# Side-chain replacements in a minibinder against a DUF664 protein

A tryptophan carried on a loop is the most distinctive residue of the binding site on this DUF664 domain-containing protein from Bacillales. The site also offers hydrophobic side chains on helices and several acidic groups.

Target sequence: MAERRYIIEKVEPFEPEVGRLVSMMEYTRYTTLREVEGLTVEQLDTKVAGCDNTIGMLLLHMASVEEAFQIMTFGDRDLNDEEWNRLEAGIDLMPNEGNEPDFYVDRLAEVRKRTLELFAGVGDEWLDRQSSFGWDHPANHYFKWFHVFEDELNHRGQIRLIVKELKKRESN

Starting minibinder, 64 residues: MIAEFLREHRGLTIHEYYQLFKEEYPDNKEEQRKLRWIRIIFSDYFSSDDDDDDDLDFVISVLE

Predicted complex (target, then binder):
């Protein structure tokens, strides 16, 4: 549990490489959730100098990107029009406001639950399989799912900067 | 195609780039699909309010 947070290892019920990927993704999510703990709607919706995105926009983006990768890697296809219309606002970092913290946290958890269910259905060799990357450069499923948490870590860094600015404003 | 499009249009949001590309190239579904992937992978390299030529130049370089 918490004592194994800093160990990248196989995780039941996954095959070893899938399990190591899950371990990395879960540590990443732990750090994201820590950064947003206790934030208000106003804080989630505030823009700061040097950042075009609010924390709320970044959280929805992370959930929407993960869901998009579920569809594209496990379905081995592009999003259809209905899926795109549903996920587009998050994927494109479009403005959103007025959502309670649990809206984002619950969405992230719901999407992650489905990700883990799907991962339990594949073996390590699935990670090595290549599929279209959308232009003339091949990628395997391993890289695509690495990108999901690599993108989240990047956005957590952005979230940390926003939170520090918000705390500075509250002290003045 | 996408590289030239990005070179010719600056300062748009990621969503605006996609909508404009669809309007200018409505029949080129393959290039529209490529832009969908670019939106997902390089979302941080697009800015709505900044003239950040370095970020967009990086995306263009990946495409060329």
């Amino acid at each position: 549990m918490a004592e194994r947070r800093y160990i990248i290892e196989k995780v039941e019920p996954f095959e070893p490489e899938v399990g190591r990927l899950v371990s990395m993704m879960e540590y990443t999510r732990y750090t994201t959730l820590r950064e947003v703990e206790g934030l208000t709607v106003e804080q989630l919706d505030t823009k700061v100098a040097g950042c075009d995105n609010t924390i709320g926009m970044l959280l929805l983006h992370m959930a929407s990107v993960e869901e998009a990768f579920q569809i594209m890697t496990f379905g081995d296809r592009d999003l259809n029009d209905e899926e795109w219309n549903r996920l587009e606002a998050g994927i494109d970092l479009m403005p959103n406001e007025g959502n309670e913290p649990d809206f984002y946290v619950d969405r992230l958890a719901e999407v992650r639950k489905r990700t883990l269910e799907l991962f339990a259905g594949v073996g390590d060799e699935w990670l090595d399989r290549q599929s279209s990357f959308g232009w003339d450069h091949p990628a395997n499923h391993y890289f695509k799912w690495f990108h999901v948490f690599e993108d989240e870590l990047n956005h957590r860094g952005q979230i940390r900067l926003i939170v520090k600015e918000l705390k500075k404003r509250e002290s003045n | 195609m996408i590289a030239e499009f990005l070179r010719e249009h600056r300062g748009l949001t990621i969503h605006e780039y996609y909508q404009l590309f669809k309007e200018e190239y409505p029949d080129n579904k393959e290039e529209q699909r490529k832009l969908r992937w670019i939106r997902i992978i390089f979302s941080d390299y697009f800015s709505s309010d900044d003239d950040d030529d370095d970020d967009l130049d990086f995306v263009i370089s990946v495409l060329e």

Every structure and binding effect described here is computed, not measured.

The starting binder meets the target mainly through its third helix, which lies against that tryptophan, W135, and against target F69 and M72. Its second helix reaches target E88 and D92. Each mutant is made from, and compared with, the best design so far, called the reference.

(1) After E23K and V62L, binding to the target is predicted to improve. Binder position 23, on the second helix, has no lasting target contact as either glutamate or lysine. Position 62, on the fourth helix, only grazes target W135 before and after, but its neighbour L63 now rests against that ring. Better cover of W135 may help, as may a more positive binder facing an acidic site, though the two effects cannot be separated. Both replacements enter the reference.

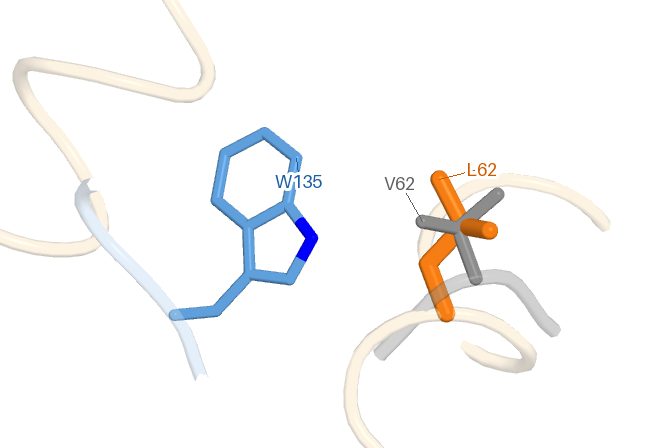
V62L beside target W135, with the old side chain gray, the new one orange and the target residue blue. Only one of the repeated predictions is pictured each time, with dashes for its possible hydrogen bonds; a bond that most other predictions lack is treated as absent in the text.

(2) R39V with I40H leaves a weaker predicted binder. On the third helix, R39 lies against target W84 and forms salt bridges with E88 and D92, all of which valine loses. Binder I40 packs against target F69, M72 and W84, whereas histidine meets V65 and hydrogen-bonds to H147. Elsewhere, binder K34 gains a salt bridge and R36 loses one. The new contacts apparently cannot repay the lost charge pairing and hydrophobic packing, and the reference stands.

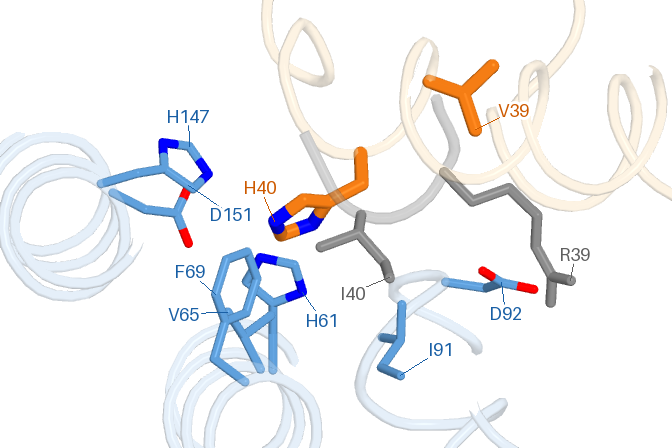
R39V and I40H among target H61, V65, F69, I91, D92, H147 and D151.

(3) With R36E present, the binder's hold on the target is expected to loosen. Binder R36, on the third helix, pairs with target D81 and leans on W84. Glutamate keeps only the W84 contact, and binder W37 also loses touch with target F69. Repulsion between the new carboxylate and D81 is a plausible cause. Arginine is retained.

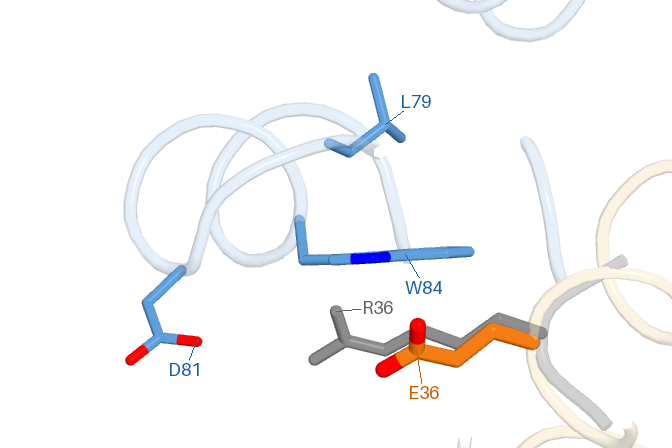
R36E with target L79, D81 and W84.

(4) Predicted binding falls sharply after I40N. Isoleucine sits against the target's F69, M72 and W84, but the mutant cannot be placed reliably on the target, so its contacts are unknown. Asparagine is similar in size, which suggests that polarity is the difficulty: an amide gives up favorable contact with water to enter a nonpolar patch. The replacement is dropped.

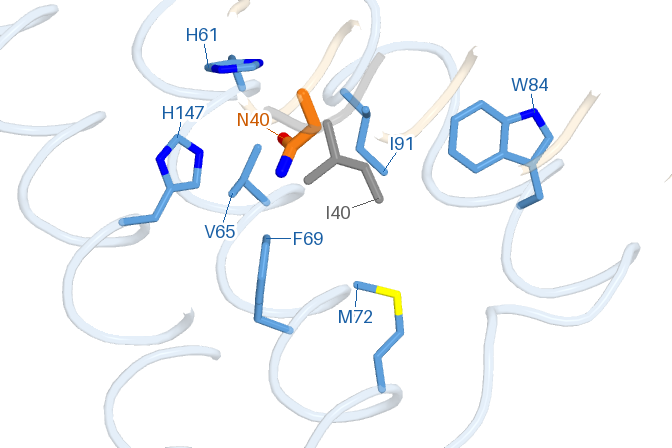
I40N with target residues including F69, M72, W84 and I91.

(5) Y18M and R36L together make the design a weaker binder in the model. On the second helix, position 18 trades a glancing contact with target E88 for one with W84. Leucine at 36 still meets target W84 but cannot pair with D81, and binder I40 loses its own W84 contact. Either replacement could be responsible, and neither is kept.

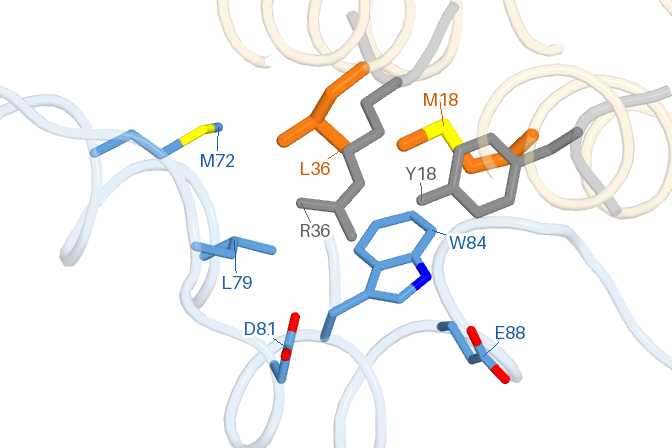
Y18M and R36L near target M72, L79, D81, W84 and E88.

(6) When I41L and F42I are present, the modelled hold on the target loosens. Binder I41, on the third helix, touches target F133, W135 and H147; leucine gives up W135 while adding a backbone hydrogen bond to H147. Position 42 still reaches W135 as isoleucine. Binder W37 loses that ring as L62 gains it, so a poorer arrangement around W135 may explain the result. The reference is unchanged.

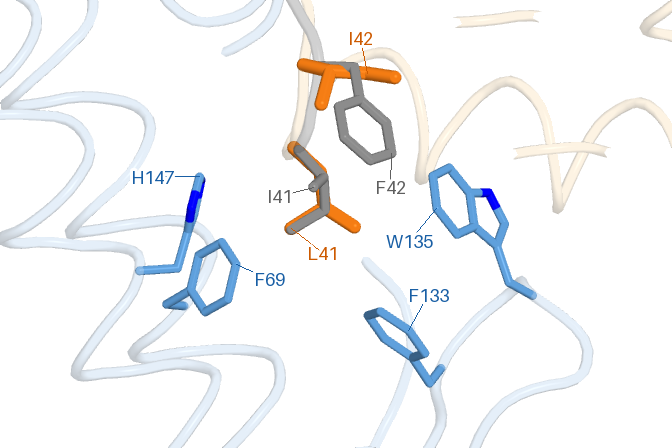
I41L and F42I with target F69, F133, W135 and H147.

(7) Binding after R36Q is predicted to stay about the same. Glutamine preserves the packing against target W84 without the salt bridge to D81. That bridge therefore seems dispensable when a neutral polar residue stands in, and the contrast with the similarly shaped glutamate points to negative charge as the fault in mutant 3. The reference keeps R36.

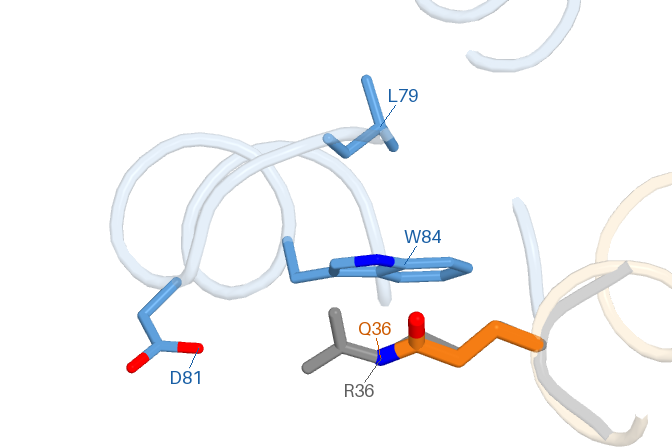
R36Q with target L79, D81 and W84.

(8) I14V yields a stronger predicted binder. This second-helix position rests against target D92 with either residue, valine being one carbon smaller. The contacts do not explain the gain. V14 is carried forward.

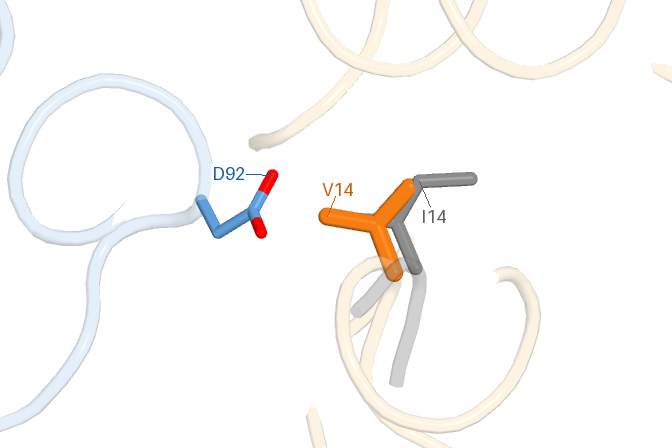
I14V beside target D92.

(9) Provided S43A is present, the binder's hold is expected to tighten. In the reference, this third-helix serine hydrogen-bonds to the backbone of target I91. Alanine instead packs against target L93, which binder D44 ceases to touch. A small nonpolar group may suit this spot better than a hydroxyl, whose hydrogen bond must offset the cost of leaving water. A43 joins the reference.

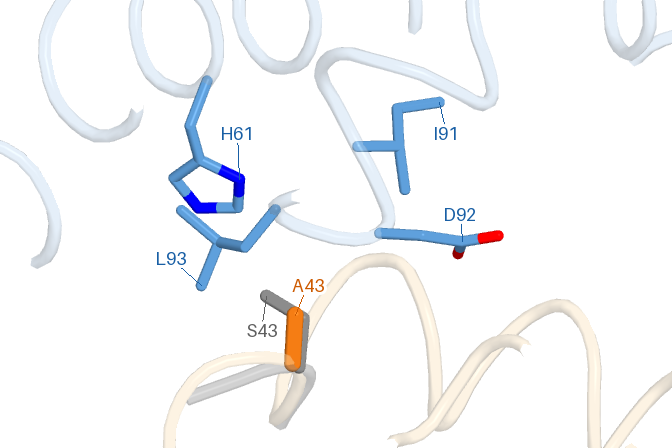
S43A among target H61, I91, D92 and L93.

(10) Computed binding is reduced after R39L and I40F. Leucine at 39, like valine earlier, loses target W84, E88 and D92. Phenylalanine at 40 keeps target F69, M72 and I91, exchanges W84 for A68, and adds a backbone hydrogen bond to H147. Binder R36 switches from target D81 to D92, while binder R33 and W37 each lose a hydrogen bond. Removal of R39 is a likely cost, but phenylalanine is not tested alone. Both are set aside.

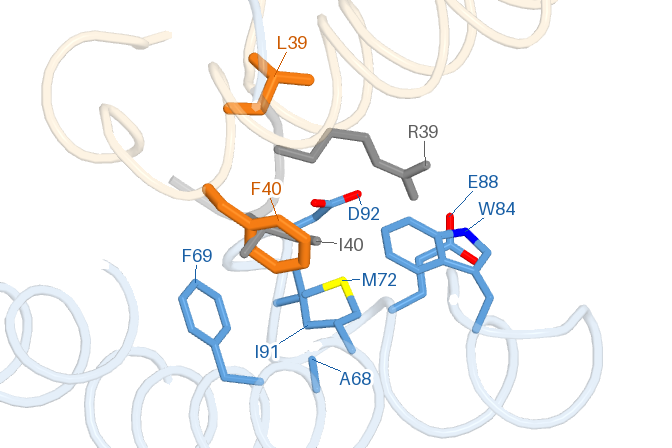
R39L and I40F with target A68, F69, M72, W84, E88, I91 and D92.

(11) V14I leaves the binder weaker by prediction. Restoring isoleucine preserves the contact with target D92, so the contacts again offer no reason. The reversal does agree with mutant 8, showing that the preference for valine persists with A43 in place. V14 stays.

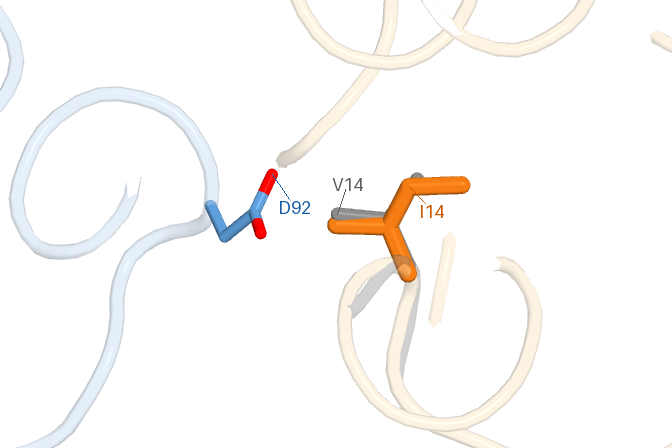
V14I beside target D92.

(12) With H15R, the predicted hold on the target slackens. Binder H15, on the second helix, lies against target D92 and M94 and hydrogen-bonds to D92. Arginine keeps that packing and forms salt bridges with E88 and D92, while binder D44 regains target L93. These apparent gains do not account for the outcome, although binder R39 already pairs with both acids and a second arginine might crowd it. Histidine remains.

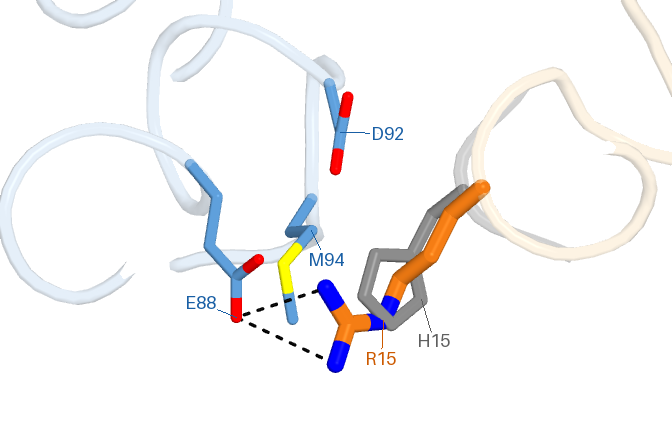
H15R with target E88, D92 and M94.

(13) Binding after R33K and F42A is predicted to be greatly reduced. At position 33, on the third helix, lysine retains the salt bridge to target D78 and the hydrogen bond to S132. It touches G134 but loses arginine's packing against D78 and its bond to the F133 backbone. Alanine at 42 no longer reaches target W135, although binder K34 now does. Both the thinner polar network and the missing aromatic ring may contribute, and neither replacement is adopted.

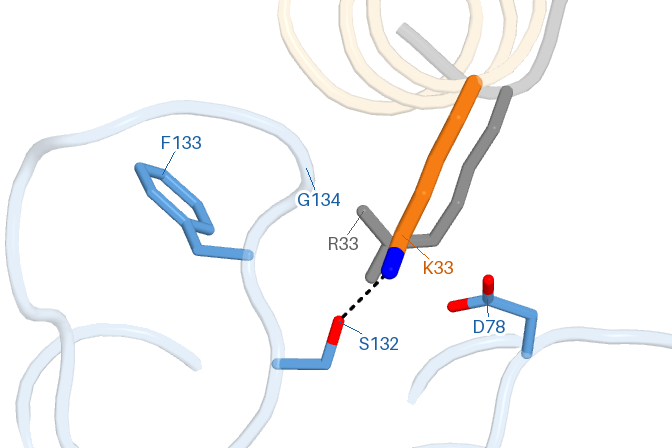
R33K with target D78, S132, F133 and G134.

(14) H15Y with R36W produces a far weaker binder in the model. Tyrosine at 15 lies against target E88, D92 and M94 without histidine's hydrogen bond. Tryptophan at 36 meets target D78 and W84 and forfeits the D81 bridge. Binder K34 gains target W135, but hydrogen bonds vanish from binder R33 to S132 and F133, and from binder W37 to D78. The added bulk may disturb this neighbouring network. The reference is retained.

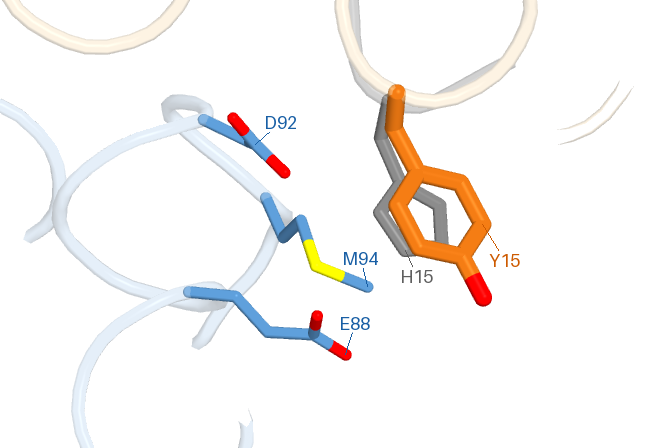
H15Y with target E88, D92 and M94.

(15) Once W37L and L62I are present, the binder's hold is expected to loosen greatly. Binder W37, on the third helix, spans target F69, M72, F133, G134, W135 and K144 and hydrogen-bonds to D78. Leucine reaches only the F133 to W135 stretch. Binder I62 and I41 settle against W135, and H15 gains target E88, without making up the difference. Loss of the large indole is the likelier cause, though it is not isolated. Both replacements are discarded.

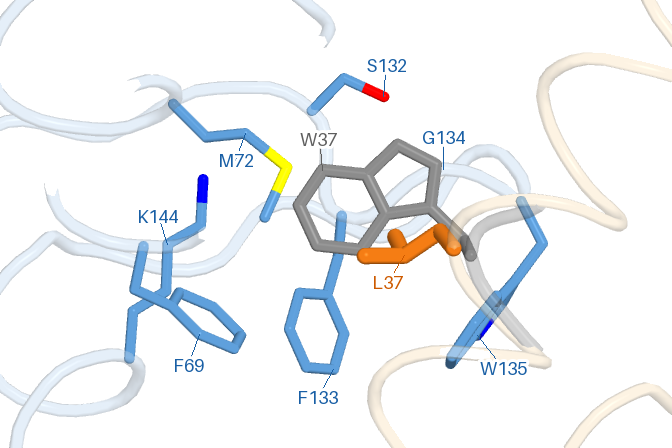
W37L among target F69, M72, S132, F133, G134, W135 and K144.

(16) Predicted binding improves after Y18W and I40L. Tryptophan at 18 brushes target E88, where the reference tyrosine has no persistent contact. Leucine at 40 meets the same target residues as isoleucine, namely F69, M72, W84 and I91, while binder A43 loses target L93. Leucine's different branching may fit the hydrophobic patch better, but the contacts do not establish which replacement helps. Both pass into the reference.

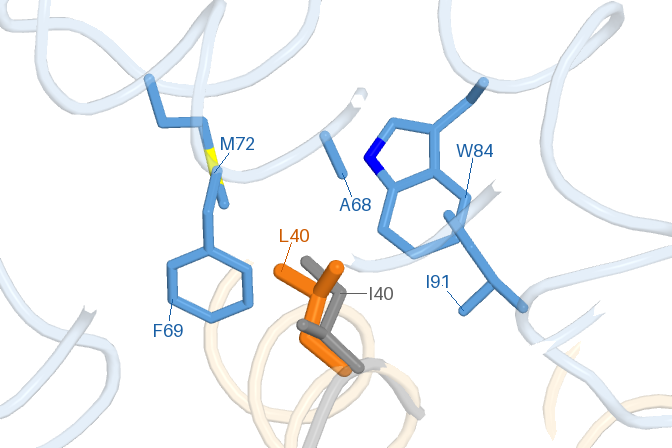
I40L with target A68, F69, M72, W84 and I91.

(17) R36M and I38F leave a much weaker predicted binder. Methionine at 36 keeps target W84 but loses D81, and phenylalanine at 38, also on the third helix, turns a marginal contact with target W135 into full packing. Binder I2 reaches W135 too. However, binder W37 loses target G134 and its hydrogen bond to D78, and R33 shifts its backbone partner from target F133 to S132. Extra contact with W135 may thus come at the expense of the surrounding fit. Neither replacement is kept.

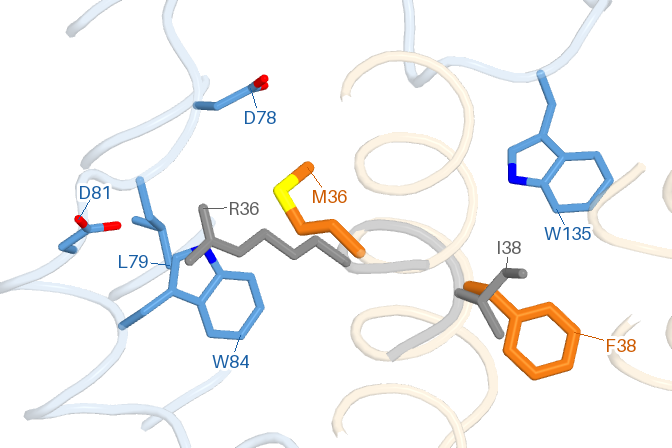
R36M and I38F with target D78, L79, D81, W84 and W135.

The best design overall is mutant 16, which carries I14V, Y18W, E23K, I40L, S43A and V62L. It is predicted to bind far better than the starting design, and its interface is modelled with confidence.

Final sequence: MIAEFLREHRGLTVHEYWQLFKKEYPDNKEEQRKLRWIRLIFADYFSSDDDDDDDLDFVISLLE

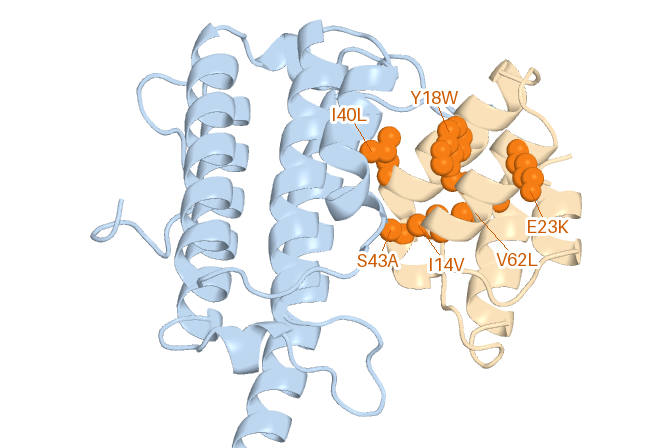
The final complex, with the target pale blue, the binder pale orange and side chains that differ from the start as orange spheres.

The predictions favor a binder whose third helix presents a hydrophobic face bordered by polar residues. Tryptophan at 37 links target F69 and M72 to the W135 loop, and an aliphatic residue at 40, leucine in the best design, covers target F69, M72, W84 and I91. Binder I41 meets target H147, while F42 and L63 lie against W135. Arginines at 33 and 39 pair with target D78 and with E88 and D92, respectively, and position 36 accepts arginine or glutamine. Single replacements favor valine at 14, histidine at 15 and alanine at 43. Binder D44 hydrogen-bonds to target N154 and Q158, and S47 to target D52, but neither position is varied.

The predictions disfavor a polar residue at 40, an acid at 36 and arginine at 15. On the less direct evidence of paired replacements, they also argue against shrinking R33, W37, R39 or F42 and against placing large hydrophobic groups at 36 or a bulkier one at 38. Added salt bridges or added contact with target W135 do not by themselves ensure better predicted binding.